Recognition of a Deinococcus DUF4926 domain by an antibody Fv

A binding site that mixes exposed charges with nonpolar side chains and open backbone poses a problem of balance. Polar groups that give up water need new hydrogen-bond partners, while prolines and aliphatic residues call for close packing. The DUF4926 domain-containing protein from Deinococcus presented such a surface to an antibody Fv. The structures and outcomes described here were all computed, and no affinity was measured.

Target sequence: MTEWTSYAAGMELLDTVRLNQDLPNKGLRAGAVGVIVEVYTSPDYAYEVEFVNDDGSTNVMLPLRQEQLDPM

Starting design: VH: EVQLVESGGGLVQPGGSLRLSCAASGFTFSSYNMNWVRQAPGKGLEWVSYIDPSGSDTYYADSVKGRFTISRDNAKNSLYLQMNSLRAEDTAVYYCARLPTYTGSYSYYFDEPYWGQGTLVTVSS VL: DIVMTQSPLSLPVTPGEPASISCRSSQSLFLYGDLYELDWYLQKPGQSPQLLIYLASKRASGVPDRFSGSGSGTDFTLKISRVEAEDVGVYYCMQTRTLYTFGQGTRLEIK

Folding the sequences together gives this model.
Amino acid sequence: MTEWTSYAAGMELLDTVRLNQDLPNKGLRAGAVGVIVEVYTSPDYAYEVEFVNDDGSTNVMLPLRQEQLDPM
Amino acid sequence: EVQLVESGGGLVQPGGSLRLSCAASGFTFSSYNMNWVRQAPGKGLEWVSYIDPSGSDTYYADSVKGRFTISRDNAKNSLYLQMNSLRAEDTAVYYCARLPTYTGSYSYYFDEPYWGQGTLVTVSS
Amino acid sequence: DIVMTQSPLSLPVTPGEPASISCRSSQSLFLYGDLYELDWYLQKPGQSPQLLIYLASKRASGVPDRFSGSGSGTDFTLKISRVEAEDVGVYYCMQTRTLYTFGQGTRLEIK
Repeated sequence: MTEWTSYAAGMELLDTVRLNQDLPNKGLRAGAVGVIVEVYTSPDYAYEVEFVNDDGSTNVMLPLRQEQLDPM
Repeated sequence: EVQLVESGGGLVQPGGSLRLSCAASGFTFSSYNMNWVRQAPGKGLEWVSYIDPSGSDTYYADSVKGRFTISRDNAKNSLYLQMNSLRAEDTAVYYCARLPTYTGSYSYYFDEPYWGQGTLVTVSS
Repeated sequence: DIVMTQSPLSLPVTPGEPASISCRSSQSLFLYGDLYELDWYLQKPGQSPQLLIYLASKRASGVPDRFSGSGSGTDFTLKISRVEAEDVGVYYCMQTRTLYTFGQGTRLEIK
């Protein structure tokens, strides 16, 4: 039903996003940049986001809600 | 054997100050996040404060922000809680705790949690 | 902030009977696969809390098989298949998603 809705939201699989809050016990601060690697639809939408270190290796990967993320 | 031993609790008047200490042994203290958790008499557990391994990132429950300061000395394997402007509602047993951290896709590590025996702080006129 | 709500707050049980404790979070605690950032602790009288279940369903080392955890999303359950006298104490759920939050506790007592 909602291809255009997903496209219009500006956050899709493989998009770059920015965390907008601290997640201290995950070692992440607001402003951390990650990539959406999976999208979940139940019970609410969530995005699996991979955050990488400066050398390109994975730092941490977490499911996050739309309201925790800003599009880039 | 992992041990966390709190000290520094006692009786203090409202508005007073106390400094709690926690001596850690049996693990590489400098590699772990550390926490204070408190429990008022007959009440439930309340998370109080968090500090990262370097000591540079600290967080507090709203009920203690601006009054309590968490710190650590990795050379001495010690965690501290400086408590200022104490109130009656701060009366509690205070626990030093290493609490778990999990990350996505695969939990890279499950580190067992450890709690000290607690130290009692009583804030009373 | 994530709010954790336990029910019941008081749970009298006859020895040998099952017990069930509910914990609900205000936000999803999903981590990946079938794992959730929800731990269960038991605080026996006069003791520090001890871990029973981690990641909603995994039994901590040394915890008897009669303890099990289940749930998904925001709704989690701790079950004791046959309550024993040594199980008396207060049970807490704890979220680990953003810092830490405990439920109010469920006091398990022998009738």

Numbering ran sequentially along each chain rather than by an antibody convention. The site included a helical turn at target Pro24, Asn25 and Lys26, a strand from Val60 to Leu64, and the region around Tyr40. Each mutant was built on the working design, the best found up to that point, and compared with it.

Heavy-chain T101S/S105N with light-chain F30V was predicted to be damaging. In CDR-H3, Thr101 had grazed target Asn25 and Ser105 had hydrogen-bonded to target Glu48, while Phe30 of CDR-L1 had packed against target Tyr40 and Pro63. The mutant could not be placed reliably on the target. Valine may have been too short to replace the ring, but the mutations could not be judged separately.

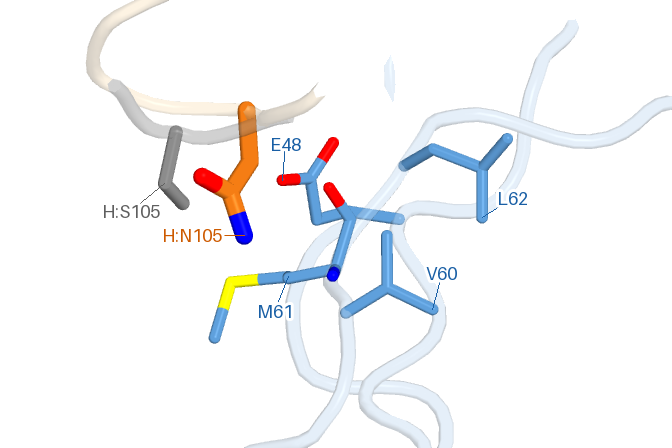
Heavy-chain S105N is shown near target Glu48 and Met61, with the old side chain gray, the new one orange and target residues blue. Only one of the repeated predictions is pictured each time, with dashes for its possible hydrogen bonds; only those that persist from model to model count as bonds in the text.

Heavy-chain Y50S with light-chain E37G was predicted to diminish binding greatly, and no dependable complex emerged. Tyr50 of CDR-H2 had covered target Pro24 and Asn25 and hydrogen-bonded to the Pro24 backbone. Glu37 of CDR-L1 had formed a salt bridge with target Lys26. Removing both a ring and a countercharge probably left the helical turn poorly held.

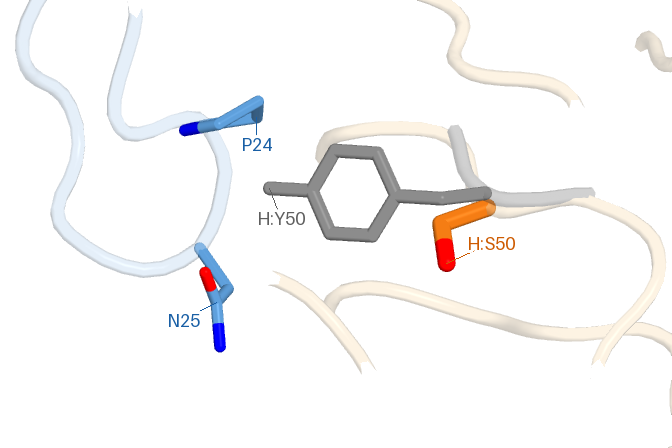
Heavy-chain Y50S, overlaid on the earlier pose, is shown beside target Pro24 and Asn25.

The combination of heavy-chain Y59F and light-chain L99F was predicted to bind far more weakly. Tyr59 of CDR-H2 had hydrogen-bonded to target Asp22 and packed on Asp22 and Pro24. Leu99 of CDR-L3 had also packed on Pro24, its backbone bonding to target Asn25. The new pose was uncertain, but phenylalanine lacked the hydroxyl at one position and may have crowded the other.

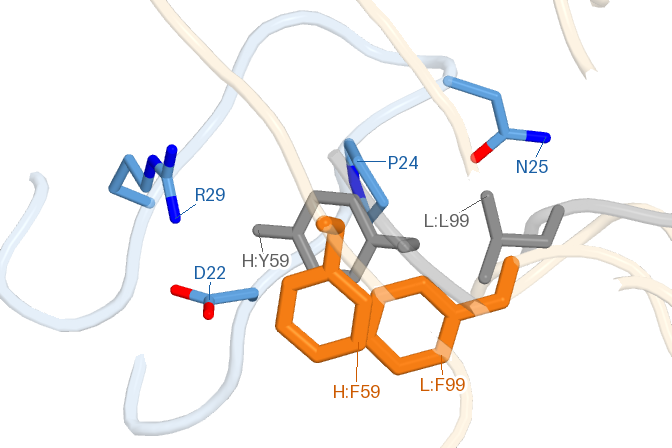
Heavy-chain Y59F and light-chain L99F are shown with target Asp22, Pro24 and Asn25.

Heavy-chain G104Y with light-chain F30V/Y100L was predicted to be severely damaging and yielded no trustworthy pose. Gly104 of CDR-H3 had made a backbone-to-backbone hydrogen bond with target Met61, whereas Tyr100 of CDR-L3 had only brushed target Asn25. A large ring so near the strand may have been hard to accommodate, and the light-chain Phe30 ring was again absent.

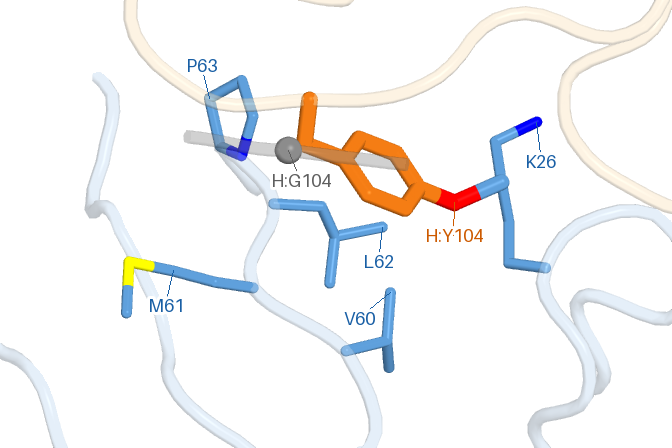
Heavy-chain G104Y is shown along target Val60, Met61 and Leu62.

For heavy-chain T103V with light-chain F30R/L31M, the prediction was weaker binding. Thr103 of CDR-H3 had packed on target Val60, and Leu31 of CDR-L1 had lain loosely against target Glu48, Leu62 and Pro63. With no credible pose, the cause remained open, although flexible, charged arginine seemed a poor substitute for phenylalanine against target Tyr40 and Pro63.

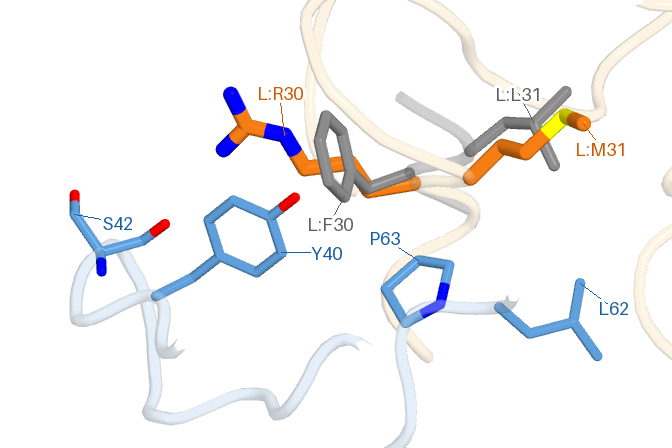
Light-chain F30R/L31M, overlaid on the earlier pose, is shown near target Tyr40, Leu62 and Pro63.

Light-chain L31K/R97Y was predicted to boost binding and became the working design. Arg97 of CDR-L3 had hydrogen-bonded to the backbone of target Pro63. Tyrosine kept that bond and added packing on target Lys26, while Lys31 merely skimmed Pro63. Removing a positive charge near target Lys26 and Arg65 may also have helped, though neither mutation was tested alone. The backbone bond to target Met61 passed from heavy-chain Gly104 to Ser105, light-chain Tyr100 gained a hydrogen bond to target Asn25, and heavy-chain Tyr50 stopped packing on that residue.

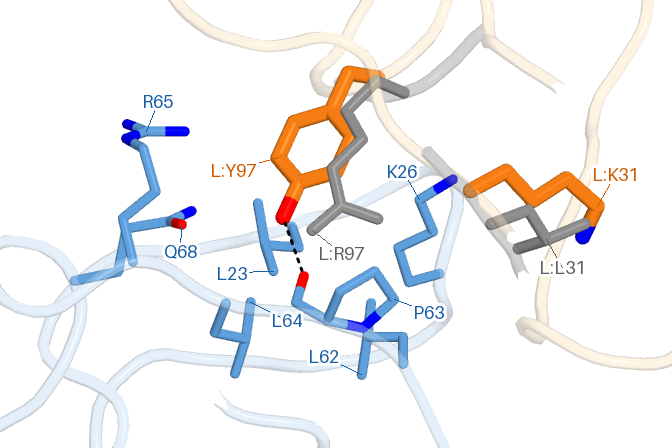
Light-chain L31K/R97Y is shown with target Lys26, Pro63 and Arg65.

Heavy-chain Y59A/T103I with light-chain Y97M was predicted to diminish binding sharply, leaving the pose unresolved. Thr103 had by then made only glancing contacts, but both tyrosines had combined packing with a hydrogen bond, Tyr59 at target Asp22 and Pro24, and Tyr97 at target Lys26 and Pro63. Neither alanine nor methionine could supply a ring or a hydroxyl, which plausibly explained the loss.

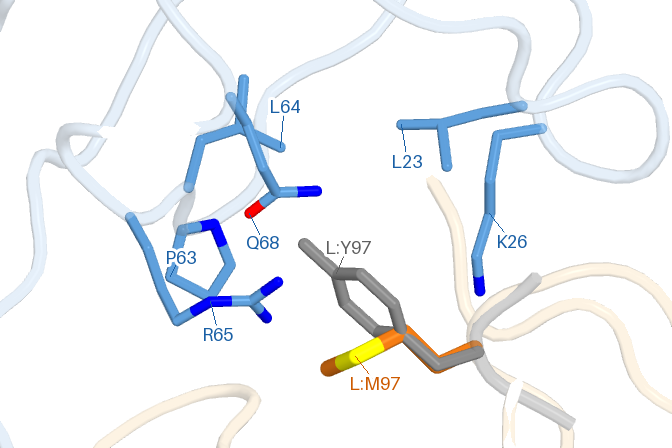
Light-chain Y97M is shown among target Lys26, Pro63 and Gln68.

Heavy-chain S105F with light-chain Q27W was predicted to bind more weakly. Ser105 had hydrogen-bonded to target Glu48 and the Met61 backbone, whereas phenylalanine only packed on Met61. In CDR-L1, tryptophan spread over target Arg65, Glu67 and Gln68 but gave up the bond from Gln27 to Arg65. Bonds from heavy-chain Tyr102 to target Lys26 and light-chain Tyr100 to target Asn25 also disappeared. Added bulk apparently did not repay the lost polar pairing.

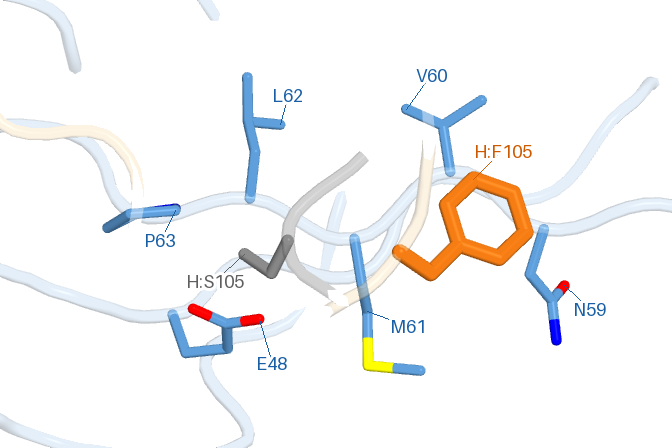
Heavy-chain S105F is shown beside target Glu48 and Met61.

Heavy-chain F110Y with light-chain F30W/Y100F was predicted to be advantageous, and all three mutations were carried forward. Trp30 retained the packing on target Tyr40 and Pro63 and extended it to Pro43 and Asp44. Phe100 lost the hydrogen bond to target Asn25, and heavy-chain position 110 made no steady contact in either form. The broader indole surface was the likeliest, though unproven, source of the gain.

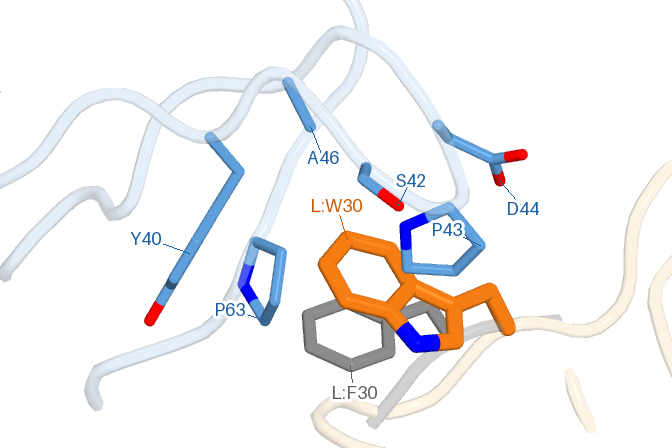
Light-chain F30W is shown with target Tyr40, Pro43, Asp44 and Pro63.

Light-chain K58N/T96N was predicted to diminish binding. Position 58 in CDR-L2 had no lasting contact before or after, and position 96 in CDR-L3 kept its backbone bond to target Asn25. Elsewhere, light-chain Tyr97 and Thr98 gained contacts, but heavy-chain Tyr59, Tyr102 and Ser105 lost bonds to target Asp22, Lys26 and Met61, respectively. This suggested an indirect shift in how the Fv sat.

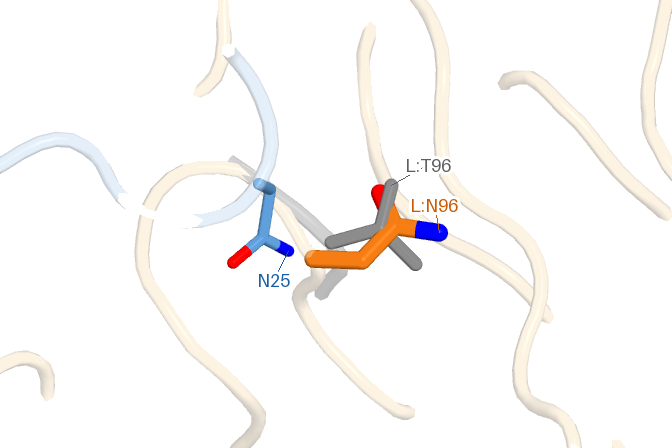
Light-chain T96N is shown next to target Asn25.

Heavy-chain S56D with light-chain S28G/T98S was predicted to be damaging. Asp56 of CDR-H2 formed no salt bridge with target Arg29, which serine had grazed, and Gly28 of CDR-L1 forfeited a hydrogen bond to target Asp44. Ser98 of CDR-L3 gained a bond to the target Asp22 backbone, and light-chain Gln27 and Tyr97 added contacts. These gains were apparently outweighed, as heavy-chain bonds to target Asp22, Lys26 and Glu48 were also lost.

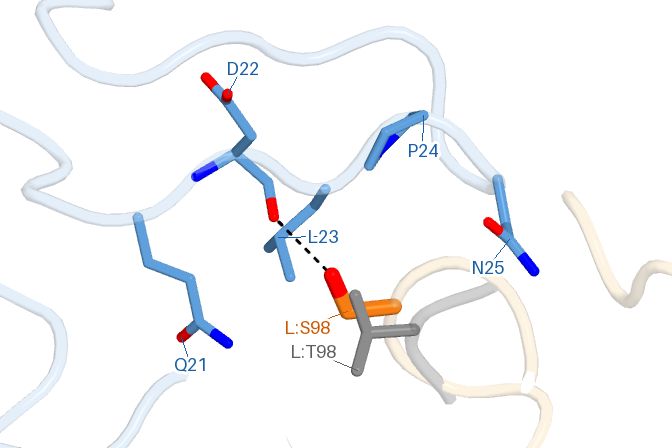
Light-chain T98S is shown alongside target Asp22, Pro24 and Asn25.

Much weaker binding was predicted for heavy-chain Y106S with light-chain W30F. Tyr106 of CDR-H3 had lightly touched target Glu38, Tyr40 and Glu48, and serine made no steady contact. Phe30 still packed on target Tyr40, Pro43 and Pro63 but no longer on Asp44. Heavy-chain Ser105 lost its bonds to target Glu48 and Met61, suggesting that the neighboring tyrosine had helped to position it.

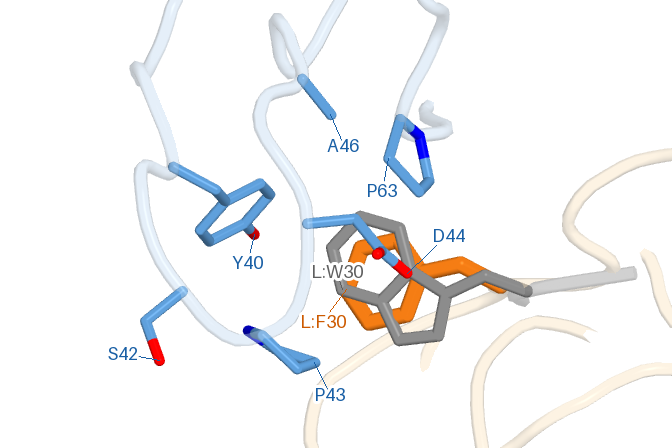
Light-chain W30F is shown with target Tyr40, Pro43, Asp44 and Pro63.

Heavy-chain Y59M with light-chain Y32V was predicted to bind more weakly. Methionine preserved packing on target Pro24 but lost both the packing and the hydrogen bond at Asp22. In CDR-L1, valine fell short of target Pro63, on which Tyr32 had rested. New contacts from light-chain Tyr97 and Thr98 evidently did not compensate. As with phenylalanine and alanine, the replacement for Tyr59 had no donor for the aspartate.

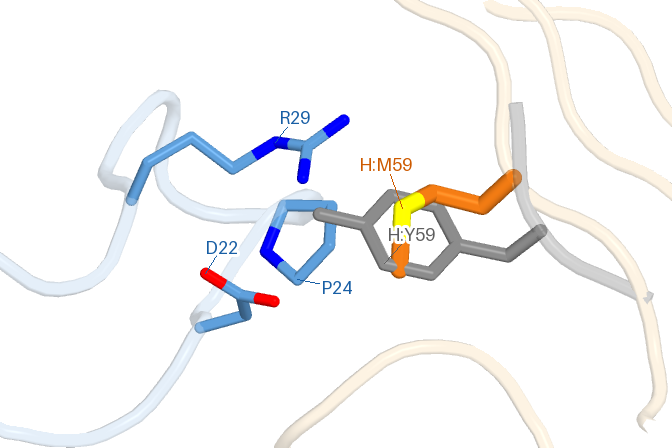
Heavy-chain Y59M is shown near target Asp22 and Pro24.

Heavy-chain T101A with light-chain Y97E was predicted to be strongly damaging. In the working design, Tyr97 now hydrogen-bonded to target Gln68. Glutamate kept that bond and added salt bridges to target Lys26 and Arg65. However, Ala101 loosened the packing on target Asn25, and heavy-chain Tyr102 lost its backbone bond to Lys26. The contacts did not explain so large a decline, although the cost of desolvating a carboxylate may have contributed.

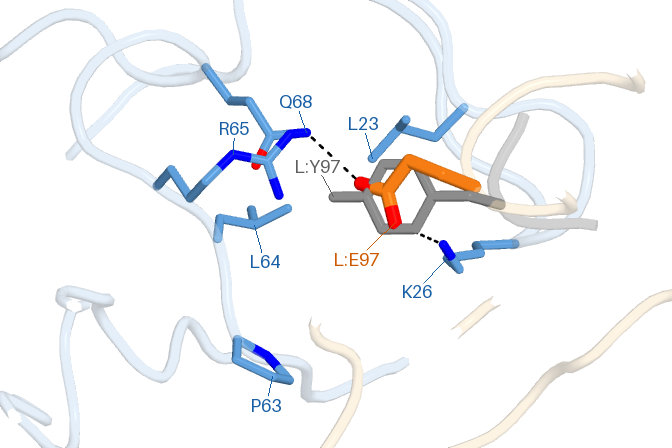
Light-chain Y97E is shown with target Lys26, Arg65 and Gln68.

Heavy-chain Y50F with light-chain T98L was predicted to bind more tightly, and the pair entered the working design. Phe50 kept the packing on target Pro24 without the backbone hydrogen bond, and Leu98, like threonine, only skirted target residues 22 to 25. No new contact accounted for the gain. Taken with the serine mutant, the result suggested that the ring at position 50 mattered more than its hydroxyl.

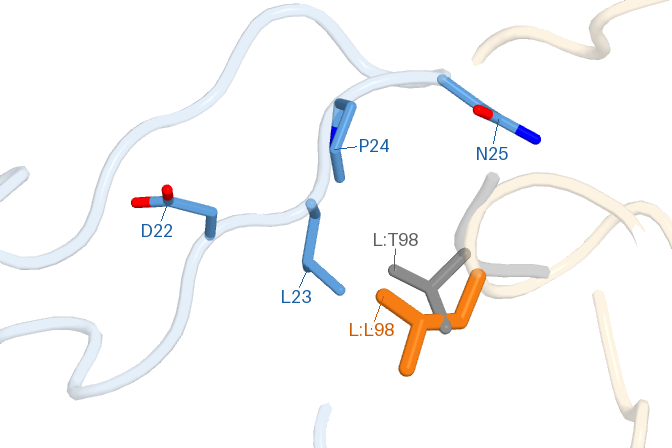
Light-chain T98L is shown beside target Asp22, Leu23, Pro24 and Asn25.

Heavy-chain P113V with light-chain D34G/T96N was predicted to diminish binding. Positions 113 in CDR-H3 and 34 in CDR-L1 made no persistent target contact, and Asn96 again kept the backbone bond to target Asn25. Yet heavy-chain Tyr102 and Thr103 lost their backbone bonds to target Lys26, and light-chain Ser28 released target Asp44. Altered loop conformations were a possible cause.

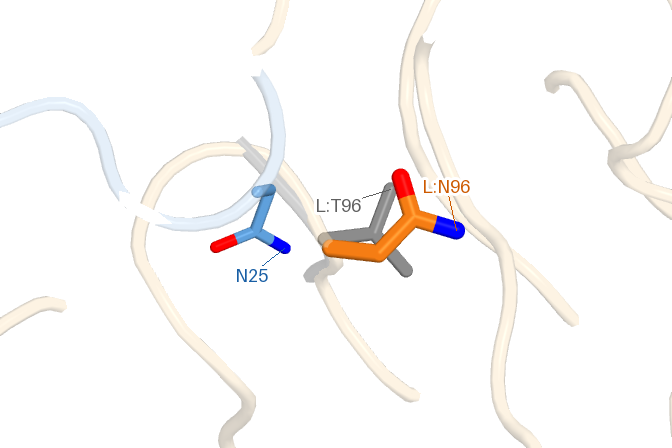
Light-chain T96N is shown with target Asn25.

Heavy-chain N33I/G104D was predicted to be tolerated, with essentially no change, and was not adopted. Ile33 of CDR-H1 remained at the fringe of target Pro24 and Asn25. Asp104 packed on target Val60 and hydrogen-bonded to the Met61 backbone, both of which glycine had by then only grazed. Heavy-chain Phe50 and light-chain Tyr97 gained packing, while heavy-chain Thr103 lost its bond to target Lys26. Position 104 thus had room for at least a modest side chain.

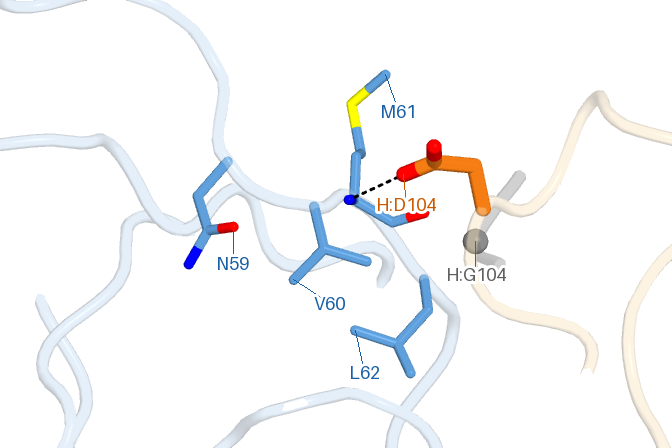
Heavy-chain G104D is shown against target Val60, Met61 and Leu62.

The best design overall carried heavy-chain Y50F/F110Y and light-chain F30W/L31K/R97Y/T98L/Y100F. It was predicted to bind far more tightly than the starting Fv, although confidence in its modelled interface was only moderate.

Final design: VH: EVQLVESGGGLVQPGGSLRLSCAASGFTFSSYNMNWVRQAPGKGLEWVSFIDPSGSDTYYADSVKGRFTISRDNAKNSLYLQMNSLRAEDTAVYYCARLPTYTGSYSYYYDEPYWGQGTLVTVSS VL: DIVMTQSPLSLPVTPGEPASISCRSSQSLWKYGDLYELDWYLQKPGQSPQLLIYLASKRASGVPDRFSGSGSGTDFTLKISRVEAEDVGVYYCMQTYLLFTFGQGTRLEIK

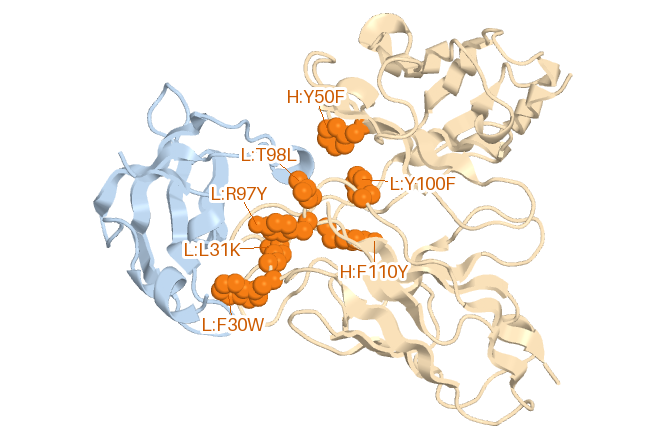
The whole final complex is shown with the target pale blue, the Fv pale orange and side chains that differ from the start as orange spheres.

The predictions favored enclosing target Pro24 with an aromatic ring at heavy-chain 50, leucine at light-chain 99 and tyrosine at heavy-chain 59, whose hydroxyl could also serve target Asp22. They favored tryptophan at light-chain 30, spanning target Tyr40, Pro43 and Pro63, and a neutral tyrosine at light-chain 97 near target Lys26 and Gln68. Along the strand, they favored a small hydrogen-bonding serine at heavy-chain 105 for target Glu48 and Met61, with heavy-chain Tyr106 beside it. Backbone bonds to target Asn25 and Lys26 completed the modelled interface, together with salt bridges from light-chain Glu37 to Lys26 and heavy-chain Asp57 to target Arg29.

Because mutations came in groups, these preferences remained inferences. The predictions argued against shrinking the contacting rings, placing bulky aromatics at heavy-chain 104 or 105, putting asparagine at light-chain 96, or exchanging light-chain Tyr97 for a carboxylate. Above all, they favored new contacts that left the existing hydrogen bonds between the heavy chain and target Asp22, Lys26 and the Met61 strand in place.